Sequence changes in a nanobody against a Bet v I/Major latex protein domain

The target is a Bet v I/Major latex protein domain-containing protein from Pentapetalae: MALAIQSTEISGDGGAGTISQINFAEGSQVKFIKNRVDELDEKNFWFKYSLIEGDGMMDKLENITYEVKLESTADGGSINKMTSTYHTKGDFVLTEEEIRAGKEKVLAMYKVGEAYLLQNPDAYA

The starting nanobody, numbered sequentially along its chain, is: EVQLVESGGGLVQAGESLRLSCAASGSIFFIEFSGWYRQPPGKQREGVAAIMLFDSTVYAESVKGRFAISKANAKNTVYLQMNSLRPEDTAVYYCKVIRLVRGYWGQGTQVTVSS

Backbone model:
Amino acid sequence: MALAIQSTEISGDGGAGTISQINFAEGSQVKFIKNRVDELDEKNFWFKYSLIEGDGMMDKLENITYEVKLESTADGGSINKMTSTYHTKGDFVLTEEEIRAGKEKVLAMYKVGEAYLLQNPDAYA
Amino acid sequence: EVQLVESGGGLVQAGESLRLSCAASGSIFFIEFSGWYRQPPGKQREGVAAIMLFDSTVYAESVKGRFAISKANAKNTVYLQMNSLRPEDTAVYYCKVIRLVRGYWGQGTQVTVSS
């Protein structure tokens, strides 16, 4: 996998307004992304954050907002659900292929993040 | 603040199974990452398995196919099912979570696998 995390930078305490920047290793299609925590609701089990900058994926986008909510399942368990909303610049319209490619990049970033965190016990300490 | 308590460790024979639990308390729902790490005797702490907010998992190569991580969100508990244990799995096992870009560690639980 060519996508790997080089470093992370955090500004804030994890609450609303916190900025997290992830820098990727040379050769990646994405050089960095920057996320902002928008809102948390611990009692109602949801939070919102936004991708506000991302080299290589923000040409047509102002941002992408994500809402993550814990929902009950019929078997008495629970799952986390993510809803994403794409906010385009001006009159741009994303094609289905552009949306699919963007989702694939986000999934790849999550997978790289998992490996990075497992291999780096001191991250976010 | 998040507090973590590991349990389920012990002394077992090679080939046996153990299930570790890591119970989280405090401000706990928005845990982005939950993982198990271990520190073998005389070695540095190493990653074993992790599960992310959306249930994606990753494992160290040495435990793939033998260990399974899971979580029960309603119980705020992360589990590590360890099957086909080997003497080289002997270590203190630690739970770590990341919540709101901060890491929290448990106290550790000893797993000893005798031949």

All structures and effects of sequence changes are computed predictions, not measurements.

The starting nanobody serves as the template, and the first design makes the replacement I98W in CDR3, where isoleucine rests against target L117 and Y124. Against the target, the I98W form is predicted to perform far worse than the template and is dropped. No reliable bound arrangement emerges, so crowding by the larger side chain is only a guess.

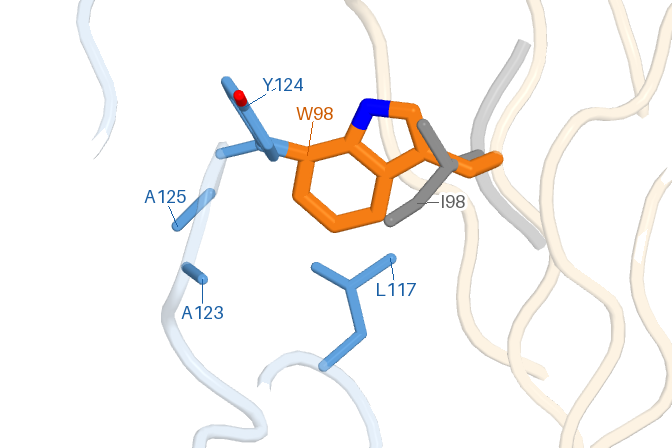
I98W near target L117 and Y124, with the old side chain gray, the new one orange and target residues blue. Only one of the repeated predictions is pictured each time, with dashes for its possible hydrogen bonds; a bond that most other predictions lack is treated as absent in the text.

The next design pairs F30A in CDR1 with K96F in CDR3. F30 lies against target L40, E42, F45, W46 and F47, while K96 hydrogen-bonds to the target backbone at P121 and A123. The pair is expected to weaken binding greatly, and the template stays. Alanine retains only F47, and phenylalanine touches P121 without those bonds. Either loss could be responsible.

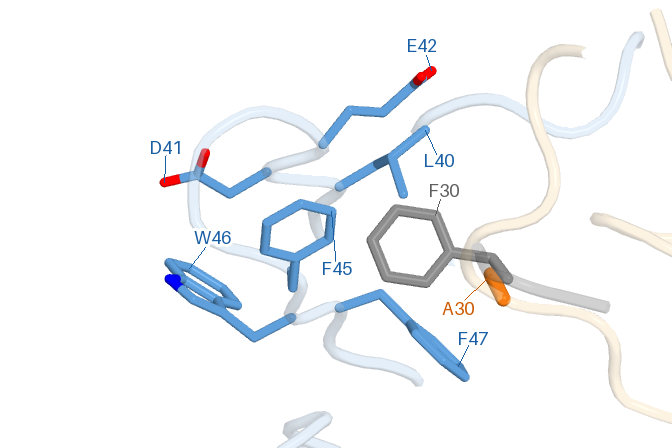
F30A beside target L40, E42 and F45 to F47.

F30L revisits that CDR1 position together with F33A, which replaces a ring touching target L117. Compared with the template, the prediction comes out worse, so neither is kept. Leucine also retains only F47, alanine merely grazes L117, and some framework and CDR2 contacts disappear. Reduced nonpolar coverage is a plausible cause.

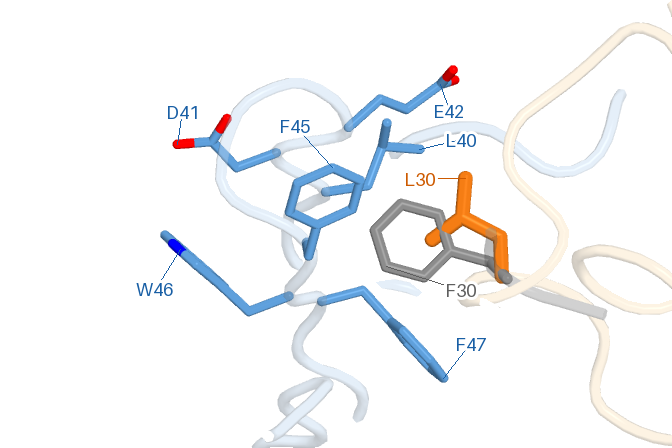
F30L beside target L40, E42 and F45 to F47.

Also in CDR1, S27N and F29W replace a serine that brushes target E42 and a phenylalanine against target F45 and L70. Once they are introduced, predicted binding is neither tighter nor weaker, and the template stands. Asparagine hydrogen-bonds to E42 and tryptophan keeps the same partners. Binder L53 loses its backbone bond to target N80, perhaps offsetting the gain.

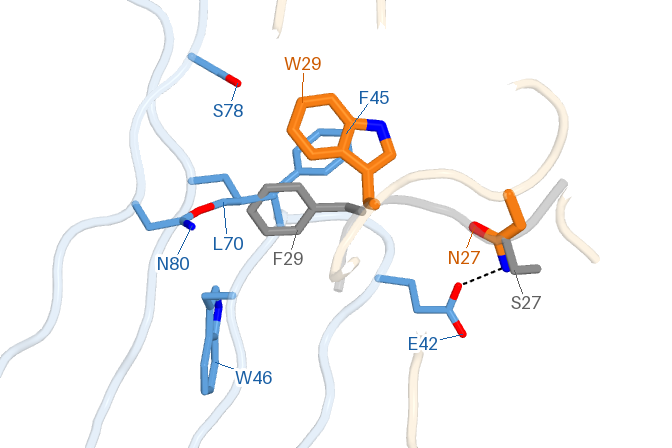
S27N and F29W with target E42, F45 and L70.

M52F in CDR2 comes with V101Y in CDR3. Methionine contacts target E114, and valine contacts target I10 and Y124. Against the target, this form is predicted to perform better and becomes the template. F52 additionally reaches L117, Y101 extends to target S20 and V37, and binder N73 gains a hydrogen bond to target S78. Both rings probably fill available surface, though their contributions cannot be separated.

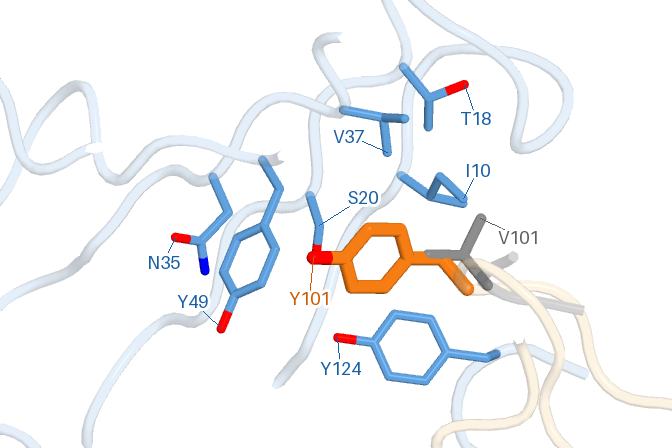
V101Y among target I10, S20, V37 and Y124.

In CDR1, E32L replaces a glutamate with no stable partner, and F33M replaces the ring against target L117. The pair is expected to improve binding and joins the template. Leucine only grazes target F47 and methionine keeps L117, so the contacts explain little. Removing an unpaired charge near nonpolar surface may help.

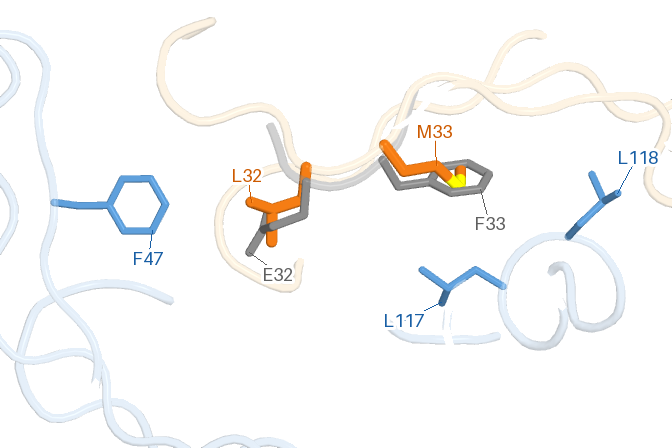
E32L and F33M near target F47, L117 and L118.

V58E replaces a CDR2 valine resting on target L118. The prediction is about equivalent to the template's, so valine stays. Glutamate forms a salt bridge with target K111 but leaves L118 and approaches the like charge of target E114. These effects may cancel.

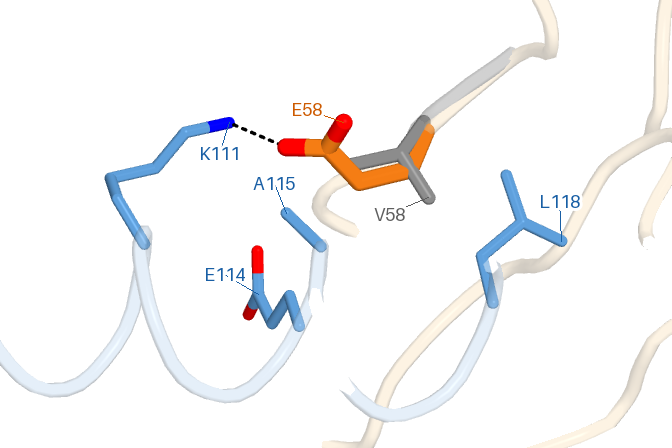
V58E with target K111, E114, A115 and L118.

V58Y changes the same valine, while Y101N replaces the CDR3 ring against target I10, S20, V37 and Y124. Once both are introduced, the nanobody is predicted to be a weaker binder, and they are discarded. Y58 hydrogen-bonds to target E114 but leaves L118, N101 loses S20 and V37, and binder M33 leaves target L117. The lost packing may outweigh the new bond.

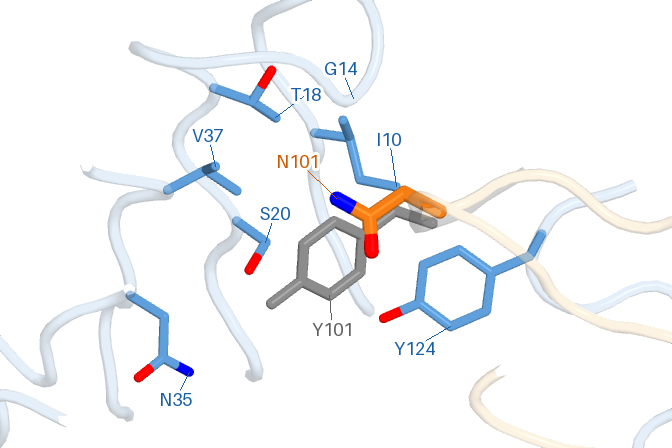
Y101N among target I10, S20, V37 and Y124.

F29L changes a CDR1 ring that now touches only target F45. Against the target, the F29L form is predicted to perform better and becomes the template. Leucine contacts E42, F45, W46 and F47. Nearby, binder S27 hydrogen-bonds to E42, I28 reaches target L70, and F30 trades E42 for target V37. The smaller, branched side chain seems to let the whole loop settle more snugly.

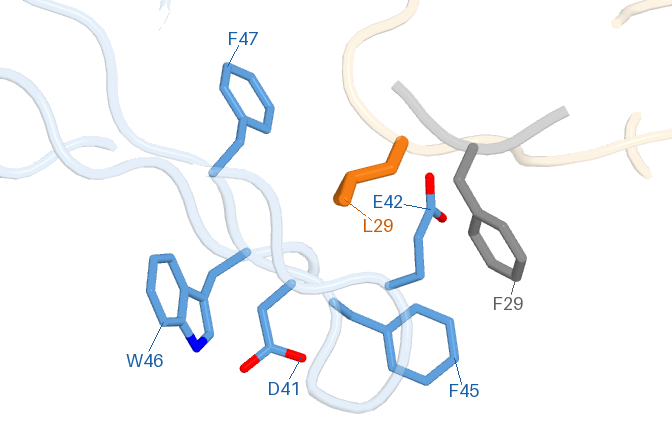
F29L beside target E42, F45, W46 and F47.

L29H replaces that leucine, alongside F54V in CDR2, where phenylalanine lies against target V68, N80 and M82. The pair is expected to weaken binding and is set aside. Histidine keeps only F45, the new contacts of binder S27 and I28 vanish, and valine just brushes N80. Poorer nonpolar fit at either site could explain it.

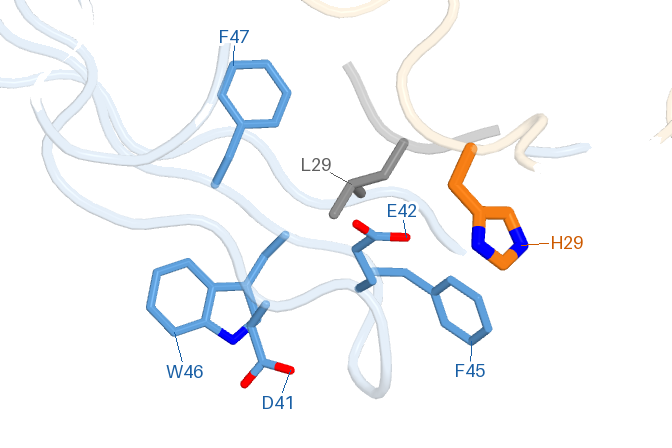
L29H beside target E42, F45, W46 and F47.

I28V shortens the CDR1 residue touching target L70, and G103Y replaces a CDR3 glycine whose backbone hydrogen-bonds to that of target Y124. The prediction is worse than for the template, which is retained. Valine has no stable partner. Tyrosine touches target D122, Y124 and A125, but the backbone bond is gone, perhaps because it depends on glycine's flexibility. Either replacement may be to blame.

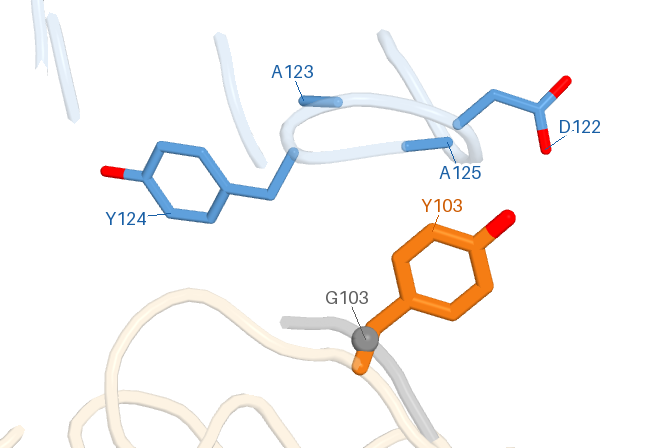
G103Y alongside target D122 to A125.

S56M replaces a CDR2 serine that hydrogen-bonds to target E114, and K96M replaces the CDR3 lysine bonded to the target backbone at P121 and A123. Once both are introduced, predicted binding becomes much weaker, and neither is kept. The methionines touch E114 and P121 but cannot donate side-chain hydrogen bonds, a likely reason for the decline.

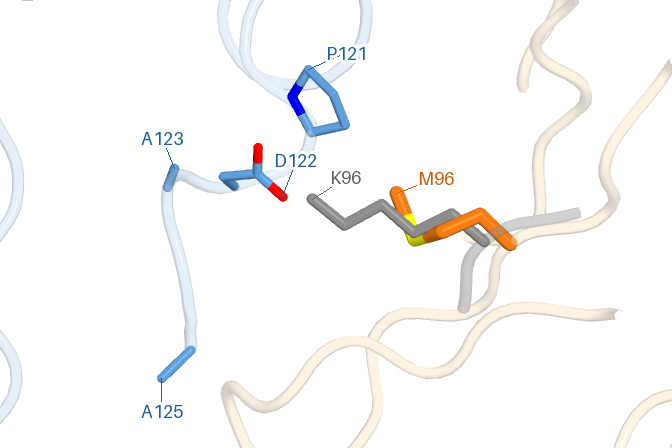
K96M near target P121, A123 and A125.

S56F changes only the serine bonded to target E114. Against the target, this form is predicted to perform worse than the template, so serine stays. The ring scarcely reaches E114, and CDR1 contacts also rearrange. A hydroxyl appears to suit this acidic partner better than a nonpolar group does.

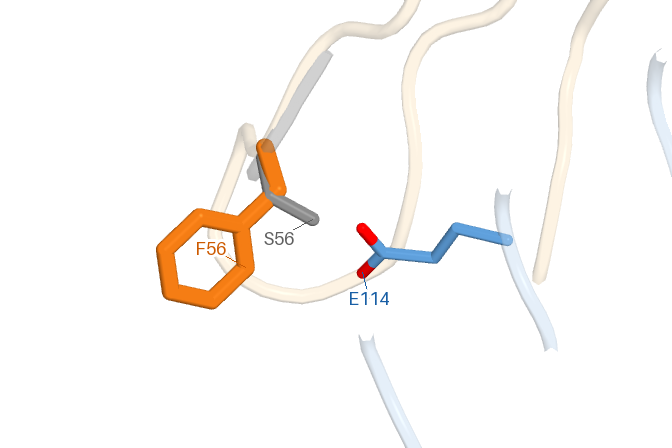
S56F next to target E114.

In CDR3, K96I replaces the lysine bonded to target P121 and A123, while R99S replaces an arginine salt-bridged to target E42. The pair is expected to weaken binding greatly and is dropped. No dependable complex is obtained to inspect. Every design lacking K96 fares very poorly, suggesting that its amine matters, although each carries another replacement too.

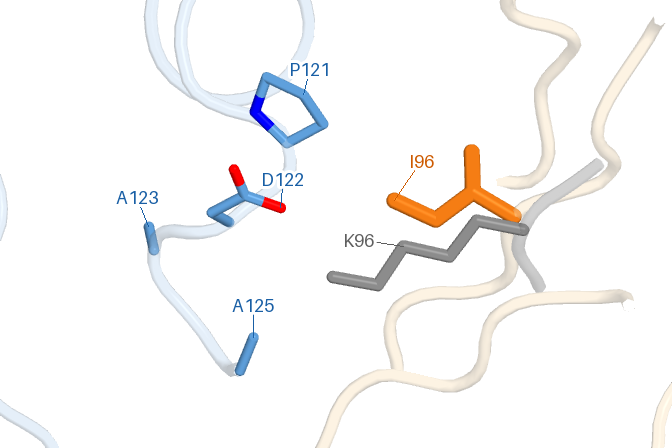
K96I near target P121, A123 and A125.

F52R replaces the CDR2 ring lying against target E114 and L117. The prediction comes out far worse than for the template, which stands. Arginine touches E114 without forming a salt bridge and loses L117, while CDR1 contacts shift. An unpaired charge beside nonpolar surface is probably costly.

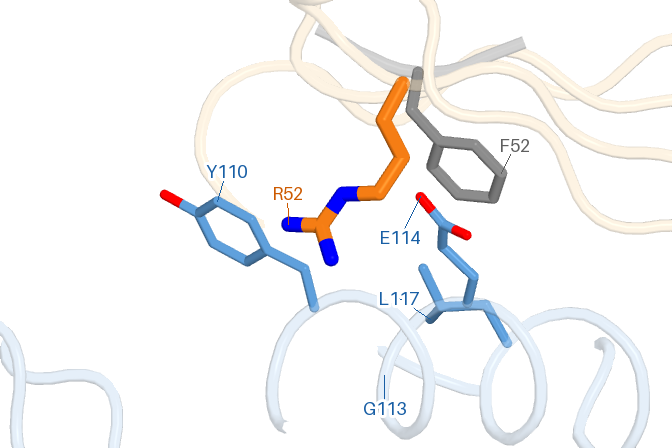
F52R with target Y110, E114 and L117.

F52L puts leucine in place of the same ring against target E114 and L117. Once it is introduced, the nanobody is predicted to be a weaker binder, so phenylalanine stays. Leucine, like methionine and arginine, contacts E114 but misses L117. Being nonpolar is apparently not enough, and the ring's shape seems to matter.

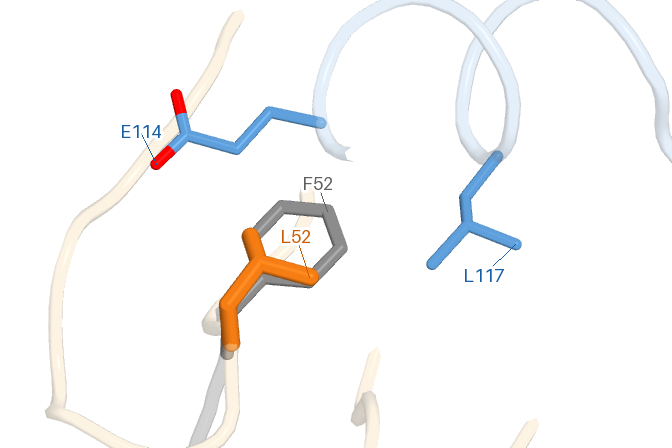
F52L with target E114 and L117.

The best design overall carries F29L, E32L, F33M, M52F and V101Y. It is predicted to bind far better than the starting nanobody, with a confidently modelled interface: EVQLVESGGGLVQAGESLRLSCAASGSILFILMSGWYRQPPGKQREGVAAIFLFDSTVYAESVKGRFAISKANAKNTVYLQMNSLRPEDTAVYYCKVIRLYRGYWGQGTQVTVSS

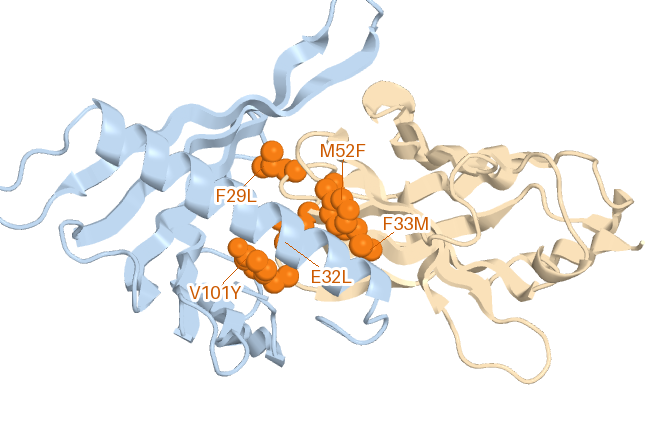
The final complex, with the target pale blue, the binder pale orange and side chains that differ from the start as orange spheres.

The predictions favor nonpolar side chains matched to the space available. In binder CDR1, L29 and F30 cover the target's strand surface around L40 and F45 to F47, with leucine preferred over phenylalanine at 29. In CDR2, F52 spans target E114 and L117, while L53 and F54 lie around target N80. In CDR3, I98 fits against target L117 and Y124, and Y101 reaches target I10, S20 and V37. Binder position 58 accepts glutamate without benefit.

The predictions also favor keeping the polar anchors: binder S56 to target E114, and, on evidence from paired replacements only, K96 and G103 to the target's C-terminal backbone and R99 to target E42. The clearest things to avoid are tryptophan at binder position 98, arginine or leucine at 52, and phenylalanine at 56. More generally, designs that trade an existing hydrogen bond for nonpolar bulk are predicted to bind this target less well.